Our target is a TIGR03089 family protein from Actinomycetes. The site we are looking at combines a helix and nearby loops, where acidic side chains sit among hydrophobic ones.

Here is the target: MSGVGRGTLAGLLDRVADRSAPFVTHYDESTGERTELSATTAANWVAKTANFLVDELDAAPGTRLRLGLPTHWQRVVWLLSAWEVGAAVTDGPADIGVSGPELRADEPVRLAASLLPFGARFPDPPAGFVDLGAELPGQGDHFLALDPPTPDEVALDLGGTTLTHRQLLTTTVPDPRRLVVTPGDVGRDARLVTAAATGGGSLVLVTAADPDRRAAIAVQEQAT

And here is the starting binder, a nanobody: QVQLQESGGGLVQPGGSLRLSCAASGFTVSEAKMSWVRQAPGEGREWVSGILRLGDRIDYADSVKGRFTIARDNVKNTLYLLMDSLKSDDTAVYYCAKGLRRIRKRGRVYADSWGQGTQVTVSS

Folding the sequences together gives this model.
Amino acid sequence: MSGVGRGTLAGLLDRVADRSAPFVTHYDESTGERTELSATTAANWVAKTANFLVDELDAAPGTRLRLGLPTHWQRVVWLLSAWEVGAAVTDGPADIGVSGPELRADEPVRLAASLLPFGARFPDPPAGFVDLGAELPGQGDHFLALDPPTPDEVALDLGGTTLTHRQLLTTTVPDPRRLVVTPGDVGRDARLVTAAATGGGSLVLVTAADPDRRAAIAVQEQAT
Amino acid sequence: QVQLQESGGGLVQPGGSLRLSCAASGFTVSEAKMSWVRQAPGEGREWVSGILRLGDRIDYADSVKGRFTIARDNVKNTLYLLMDSLKSDDTAVYYCAKGLRRIRKRGRVYADSWGQGTQVTVSS
């Protein structure tokens, strides 16, 4: 049933032709870390996150999720996971808030991402938050959508502007390139993820780097 | 072993009140997503109310909102459903469920564990 929404953002990574190729690579120059996920590995993270959202938090089409993560491979996972379950990614009032490493306690369900390597848990778990590094590893890595989104379900609700699954898909040009991505807002990243997944491309996220270092990384990664 | 045992059902007149209890064993109710579900004769199971493990969020079906109250007592390890202003349409077997998932568009529910149910009959 994961293929029911062909006009939806659900199952985007299942449609990638070479699932062993890199989908998202993240250079976090503040820590010196490089994380690379193939489409297969990203899909495993997405399945765990989607199962968590449905099984523990009752997420369903129409659920509102504030995605307060910076440009990061985990933001990519969370975008795809929200779309798998039909949640709208928003910057306004929400049922569920994801934040980290700077935390916000605005929602009744408060999820915290440490953004440490490999999705690690917090060394000192923040009070009043669900530590995602503690919860996600135990989730199943196969997701079956019992209540999948339709194409008219809202995918993004940012700055008072909504885009449905259909609208985001049809207004985003597929991109086959390997692109360097610098820090940006959720809406920009959402379009880049959609363009790459539909076009057979990939993303190289470069954060906390000066322009010379960013250019060197682009050469190393054969990215534009 | 997880066990759920409902009690407190019975016959009541329209406008009356009942308090259902669900005694839990084998786990702590505060550490699980807990729900009440009802099933009228010849119908599917209908989600009534739930309380999440994470964030302690409470929610109700529109048909019962304002009349029913879900609560849990962590000392007694018990889930409650306080039902006020009962109507004939509330007649059903009421089940306690652990780990319930809803298919909202199709009105179906699944759970890790179910109790045996307690009958509520609203009749003049």

Nobody has measured binding here; every structure and outcome is a computed prediction. Residues are numbered sequentially along each chain, not by an antibody scheme. We compare each variant with the reference, the best design so far, beginning with this nanobody.

## Variant 1: Leu54Glu

As a result of Leu54Glu in CDR2, predicted affinity falls sharply. The leucine rests against the target's Phe52, Leu57 and Val130. With glutamate, the binder cannot be placed reliably, plausibly because a charge suits this hydrophobic patch poorly.

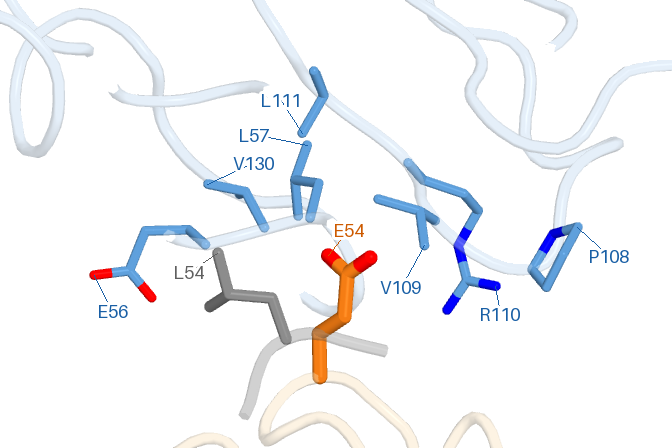
Leu54Glu laid onto the reference pose, with the old side chain gray, the new one orange, and target residues including Leu57 and Val130 blue. Only one of the repeated predictions is pictured each time, with dashes for its possible hydrogen bonds; the discussion ignores those that don't recur across predictions.

## Variant 2: Ile103Gln

Once Ile103Gln is made in CDR3, the binder is predicted to grip more tightly than the reference. Isoleucine lies against the target's Leu146 and Asp147. Glutamine still touches Leu146 and adds a hydrogen bond to its backbone, which may explain the gain. Nearby, binder Lys105 trades its contacts with target Pro61 and Glu153 for hydrogen bonds to Asp147 and Pro148. This becomes our reference.

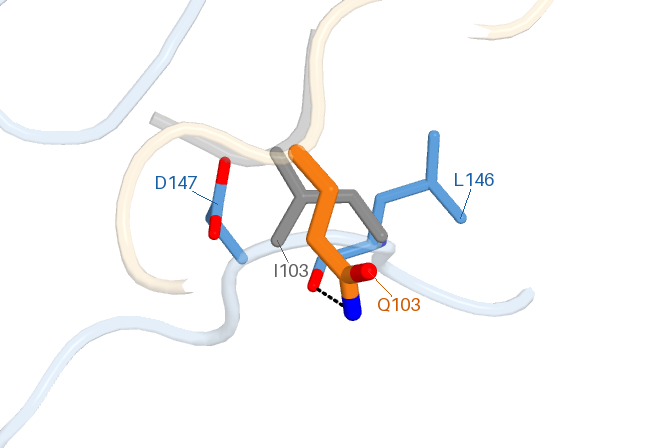
Ile103Gln beside target Leu146 and Asp147.

## Variant 3: Gly55Val and Arg104Gln

Assuming the binder acquires Gly55Val in CDR2 and Arg104Gln in CDR3, we expect a more stable complex. Glycine has no steady partner, while valine grazes target Val109 and Val130. Glutamine keeps the main-chain hydrogen bond to target Asp147 but loses arginine's contacts with Asp58 and Ala60. These contacts don't clearly explain the gain, and we carry both mutations forward.

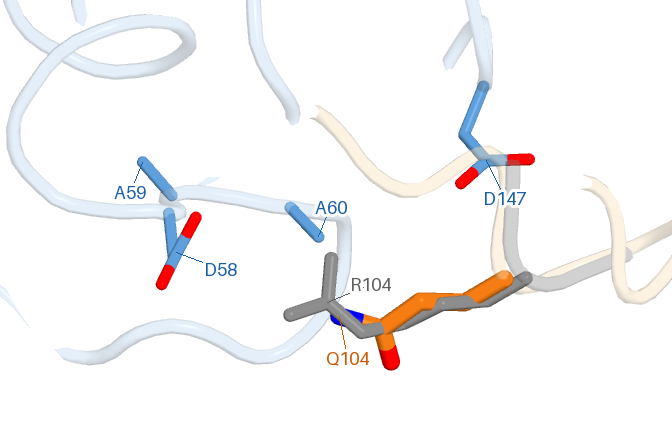
Arg104Gln near target Asp58, Ala60 and Asp147.

## Variant 4: Lys33Asn

As a result of Lys33Asn in CDR1, computed affinity drops steeply. Lysine bonds to the backbone of target Asp55 and forms a salt bridge with Asp58. Asparagine reaches the backbone of Asp55 and Glu56 but has no charge for the bridge. CDR3 also gains contacts around the helix while losing hydrogen bonds to target Leu146 and Asp147, so the cost may extend beyond the missing charge.

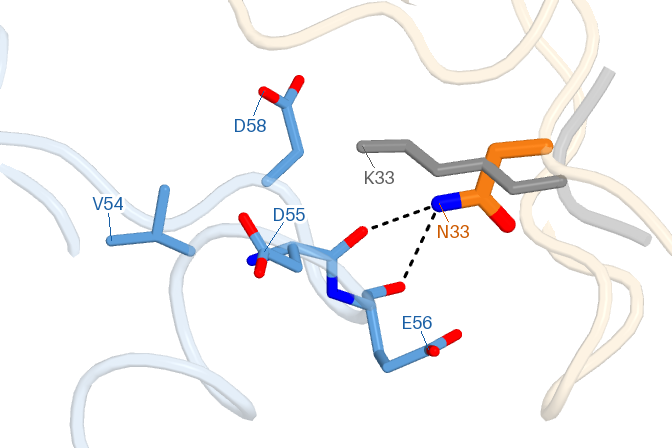
Lys33Asn beside target Asp55, Glu56 and Asp58.

## Variant 5: Lys33Met and Arg57Asn

Once Lys33Met and the CDR2 mutation Arg57Asn are made, the modelled grip is much looser, with no dependable pose. In the reference, Arg57 only brushes target Asp95, Pro108 and Val109. We might therefore suspect the loss of the lysine's salt bridge, but we cannot separate the mutations.

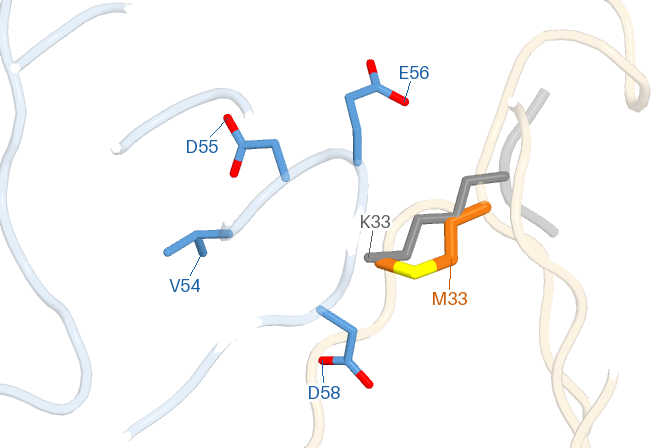
Lys33Met with target Asp55, Glu56 and Asp58.

## Variant 6: Leu54Ile and Gln103Asn

With Leu54Ile and Gln103Asn, the complex is predicted to be less stable. Isoleucine keeps target Phe52 and Val130 and picks up Leu57, but loses Glu56 and Glu135. Asparagine retains the bond to target Leu146 while leaning on Asp147 instead. The chemistry is conserved, so shape or reach probably matters at one or both positions.

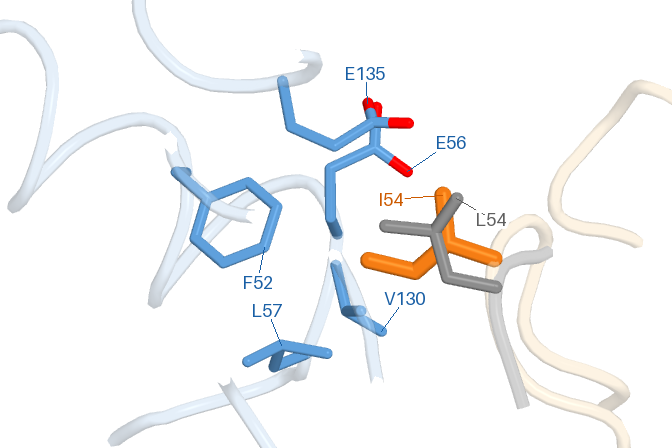
Leu54Ile among target Phe52, Glu56, Leu57, Val130 and Glu135.

## Variant 7: Leu52Phe and Gln104Arg

As a result of Leu52Phe in CDR2 and Gln104Arg, predicted affinity increases. Where leucine touches only target Leu57, the broader ring spans Glu56, Leu57 and Asp58. The restored arginine again bonds to the backbone of target Asp58 and rests on Ala60. Binder Val55 and Arg57 also engage target Leu57, although binder Asp59 comes close to the like-charged target Asp58. Either mutation could be responsible, and both enter the reference.

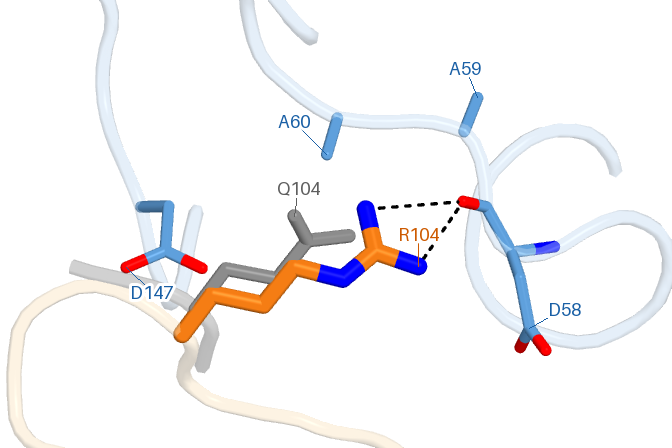
Gln104Arg near target Asp58, Ala60 and Asp147.

## Variant 8: Arg57Trp and Tyr110Leu

Once Arg57Trp and the CDR3 mutation Tyr110Leu are made, we expect a far looser grip. Tryptophan lies against target Leu57 and Val109 but gives up arginine's hydrogen bond to the Leu57 backbone. Leucine, like tyrosine, touches target Leu146. The lost bond is a plausible cause, though the smaller leucine may contribute.

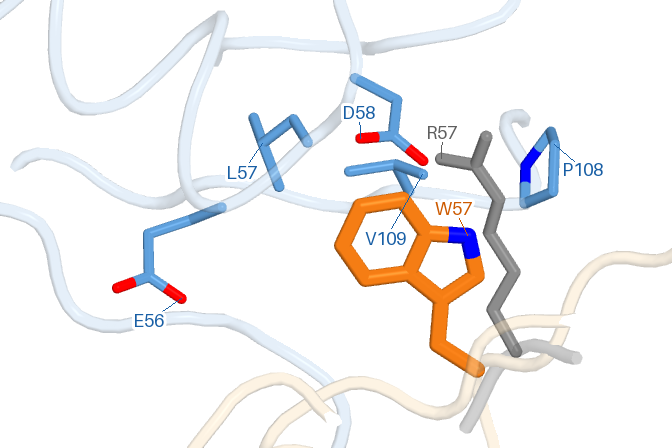
Arg57Trp beside target Leu57, Pro108 and Val109.

## Variant 9: Arg102Asn

Assuming the binder acquires Arg102Asn in CDR3, the modelled complex is much less stable. Arginine only skims target Leu146 and Asp147, and asparagine only skims Asp58, so direct contacts explain little. But binder Arg101 loses its contact with target Leu146, and Gln103 its hydrogen bond there. Perhaps arginine supports the loop's shape, or its charge suits the acidic surroundings.

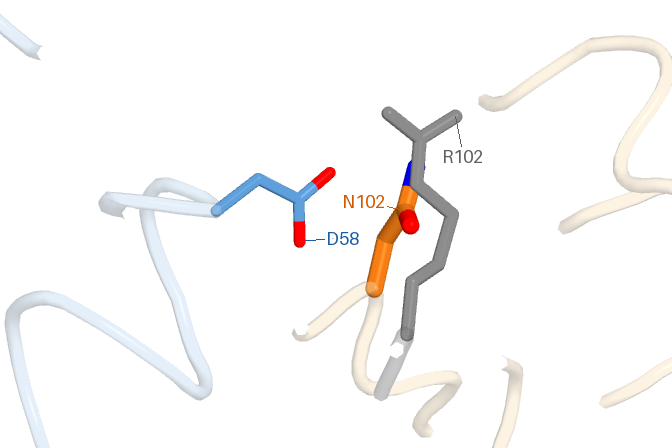
Arg102Asn near target Asp58.

## Variant 10: Arg57Tyr

As a result of Arg57Tyr, computed affinity decreases greatly. Tyrosine settles against target Val109, and the hydrogen bond to the Leu57 backbone disappears. Binder Leu54 and Val55 lose contacts too. This time position 57 changes alone, which suggests that a ring's packing cannot replace arginine's bond and charge.

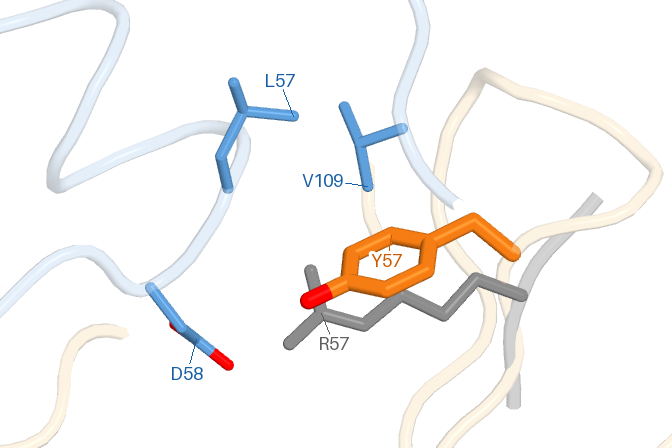
Arg57Tyr beside target Leu57, Asp58 and Val109.

## Variant 11: Leu54Ile and Val55Phe

Once Leu54Ile and Val55Phe are made, the binder is predicted to grip about as tightly as the reference. Isoleucine keeps target Val130 but exchanges Phe52, Glu56 and Glu135 for Leu57. Phenylalanine leaves target Leu57 and spreads over Val109, Arg110 and Gly128 through Val130. Meanwhile, target Asp58 pairs with binder Arg102 and Arg104 instead of Lys33. Gains and losses may cancel, and we keep the reference.

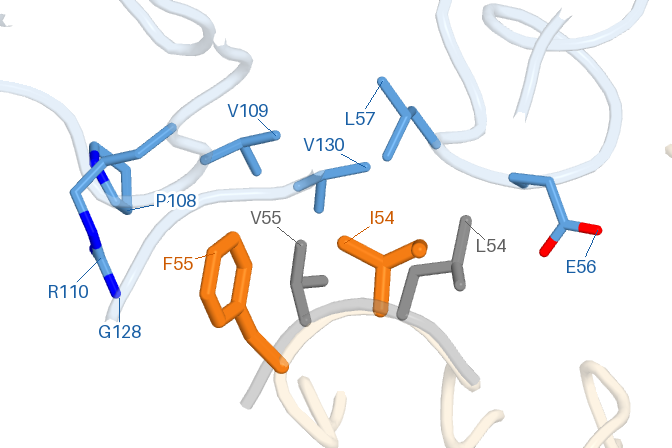
Leu54Ile and Val55Phe among target Leu57, Val109, Arg110, Gly128 and Val130.

## Variant 12: Leu54Gln and Arg104Leu

With Leu54Gln and Arg104Leu, we expect a far less stable complex. Glutamine loses leucine's snug fit and hardly reaches target Val130 and Glu135. The new Leu104 keeps target Ala60 and Asp147, but its side chain cannot bond to the Asp58 backbone. Both swaps in polarity could be costly.

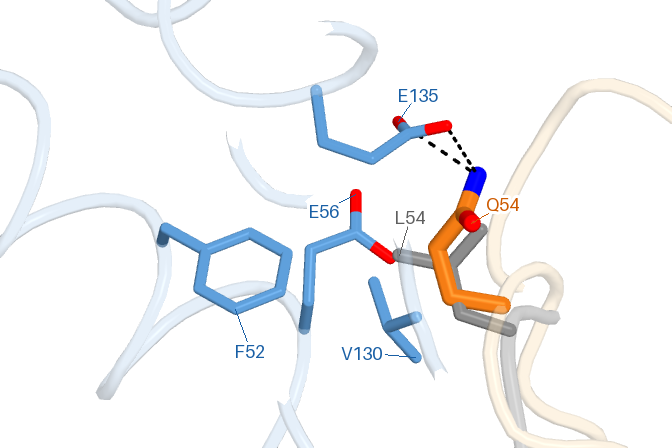
Leu54Gln with target Phe52, Glu56, Val130 and Glu135.

## Variant 13: Arg53Pro and Arg57Ile

As a result of Arg53Pro and Arg57Ile in CDR2, predicted affinity plunges. Proline gives up the salt bridges to target Glu56 and Glu135. Isoleucine touches target Leu57 and Val109 without the backbone bond, and binder Lys33 loses its bond to target Asp55. Removing positive charge probably hurts, and proline may also strain the loop.

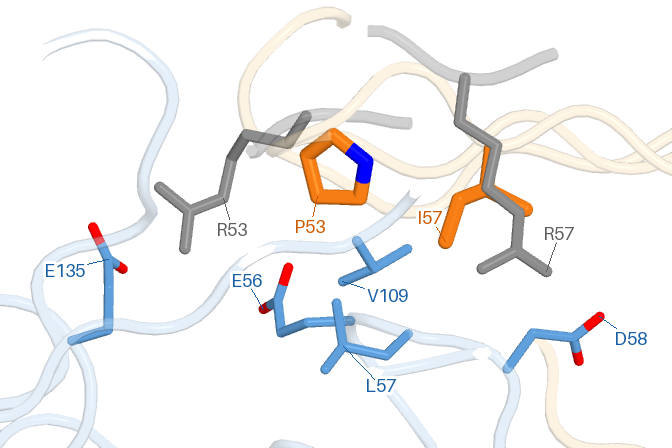
Arg53Pro and Arg57Ile near target Glu56, Leu57, Val109 and Glu135.

## Variant 14: Arg104Asn

Once Arg104Asn is made, the modelled grip is looser. Arginine links target Asp58, Ala60 and Asp147, whereas asparagine merely grazes Ala60. It seems too short to do the same job, though the earlier gain with glutamine here, alongside Gly55Val, suggests arginine is not indispensable.

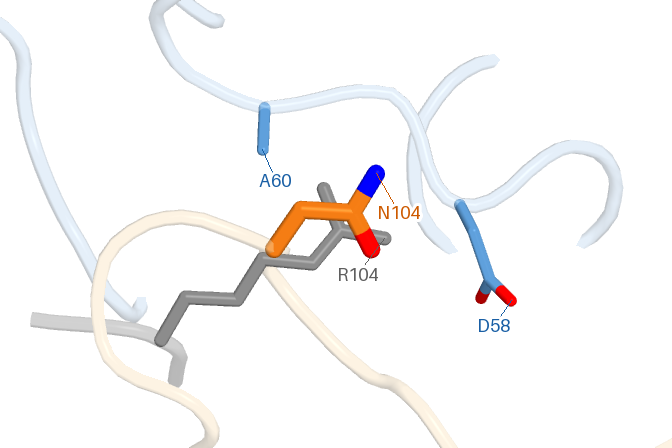
Arg104Asn near target Asp58 and Ala60, with the reference laid onto the new pose.

## Variant 15: Phe52Leu and Gln103Asn

Assuming the binder acquires Phe52Leu and Gln103Asn, the complex is predicted to be much less stable. Leucine keeps target Leu57 but loses Glu56 and Asp58. Asparagine preserves the contacts with target Leu146, although binder Lys105 loses its bond to target Asp147. The missing ring may matter, but Gln103Asn also appears in an earlier setback, so we cannot assign the blame.

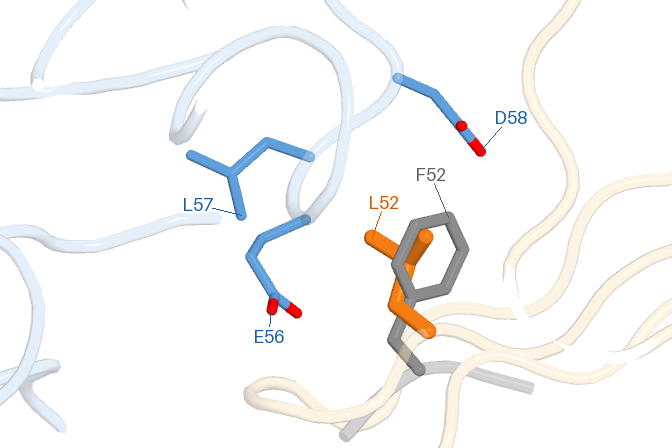
Phe52Leu beside target Glu56, Leu57 and Asp58.

## What this target wants

Our best design is variant 7, which carries Leu52Phe, Gly55Val and Ile103Gln and is predicted to bind far better than the start.

Here is its sequence: QVQLQESGGGLVQPGGSLRLSCAASGFTVSEAKMSWVRQAPGEGREWVSGIFRLVDRIDYADSVKGRFTIARDNVKNTLYLLMDSLKSDDTAVYYCAKGLRRQRKRGRVYADSWGQGTQVTVSS

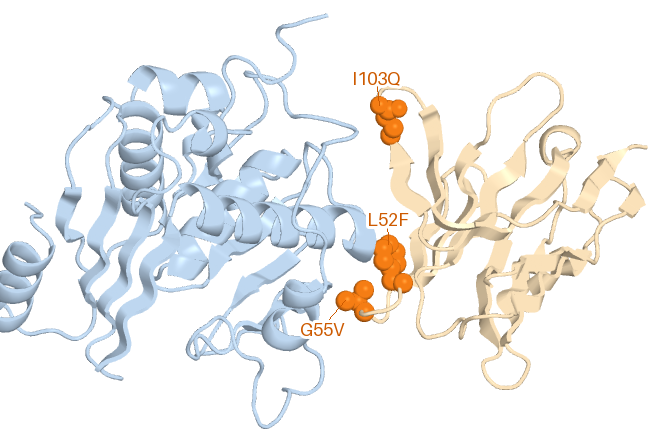
The final complex, with the target pale blue, the binder pale orange, and side chains that differ from the start as orange spheres.

So what do the predictions favor? First, they favor positive charge facing the target's acids: binder Lys33 with target Asp58, Arg53 with target Glu56 and Glu135, and Arg101, which we never vary, with target Asp55. Second, they favor hydrophobic packing from CDR2, with Leu54 against target Phe52 and Val130, and the binder's Phe52 and Val55 around target Leu57, though these last two are never changed alone. Third, they favor long polar side chains that reach the target's backbone: binder Arg57, Gln103 and Arg104 bond to target Leu57, Leu146 and Asp58, respectively.

On the binder, the predictions argue against a charged or polar residue at 54, a ring or hydrophobic substitute at 57, a neutral residue at 33, and asparagine at 102 or 104. And as Arg102 shows us, a side chain with little direct contact can still be worth keeping.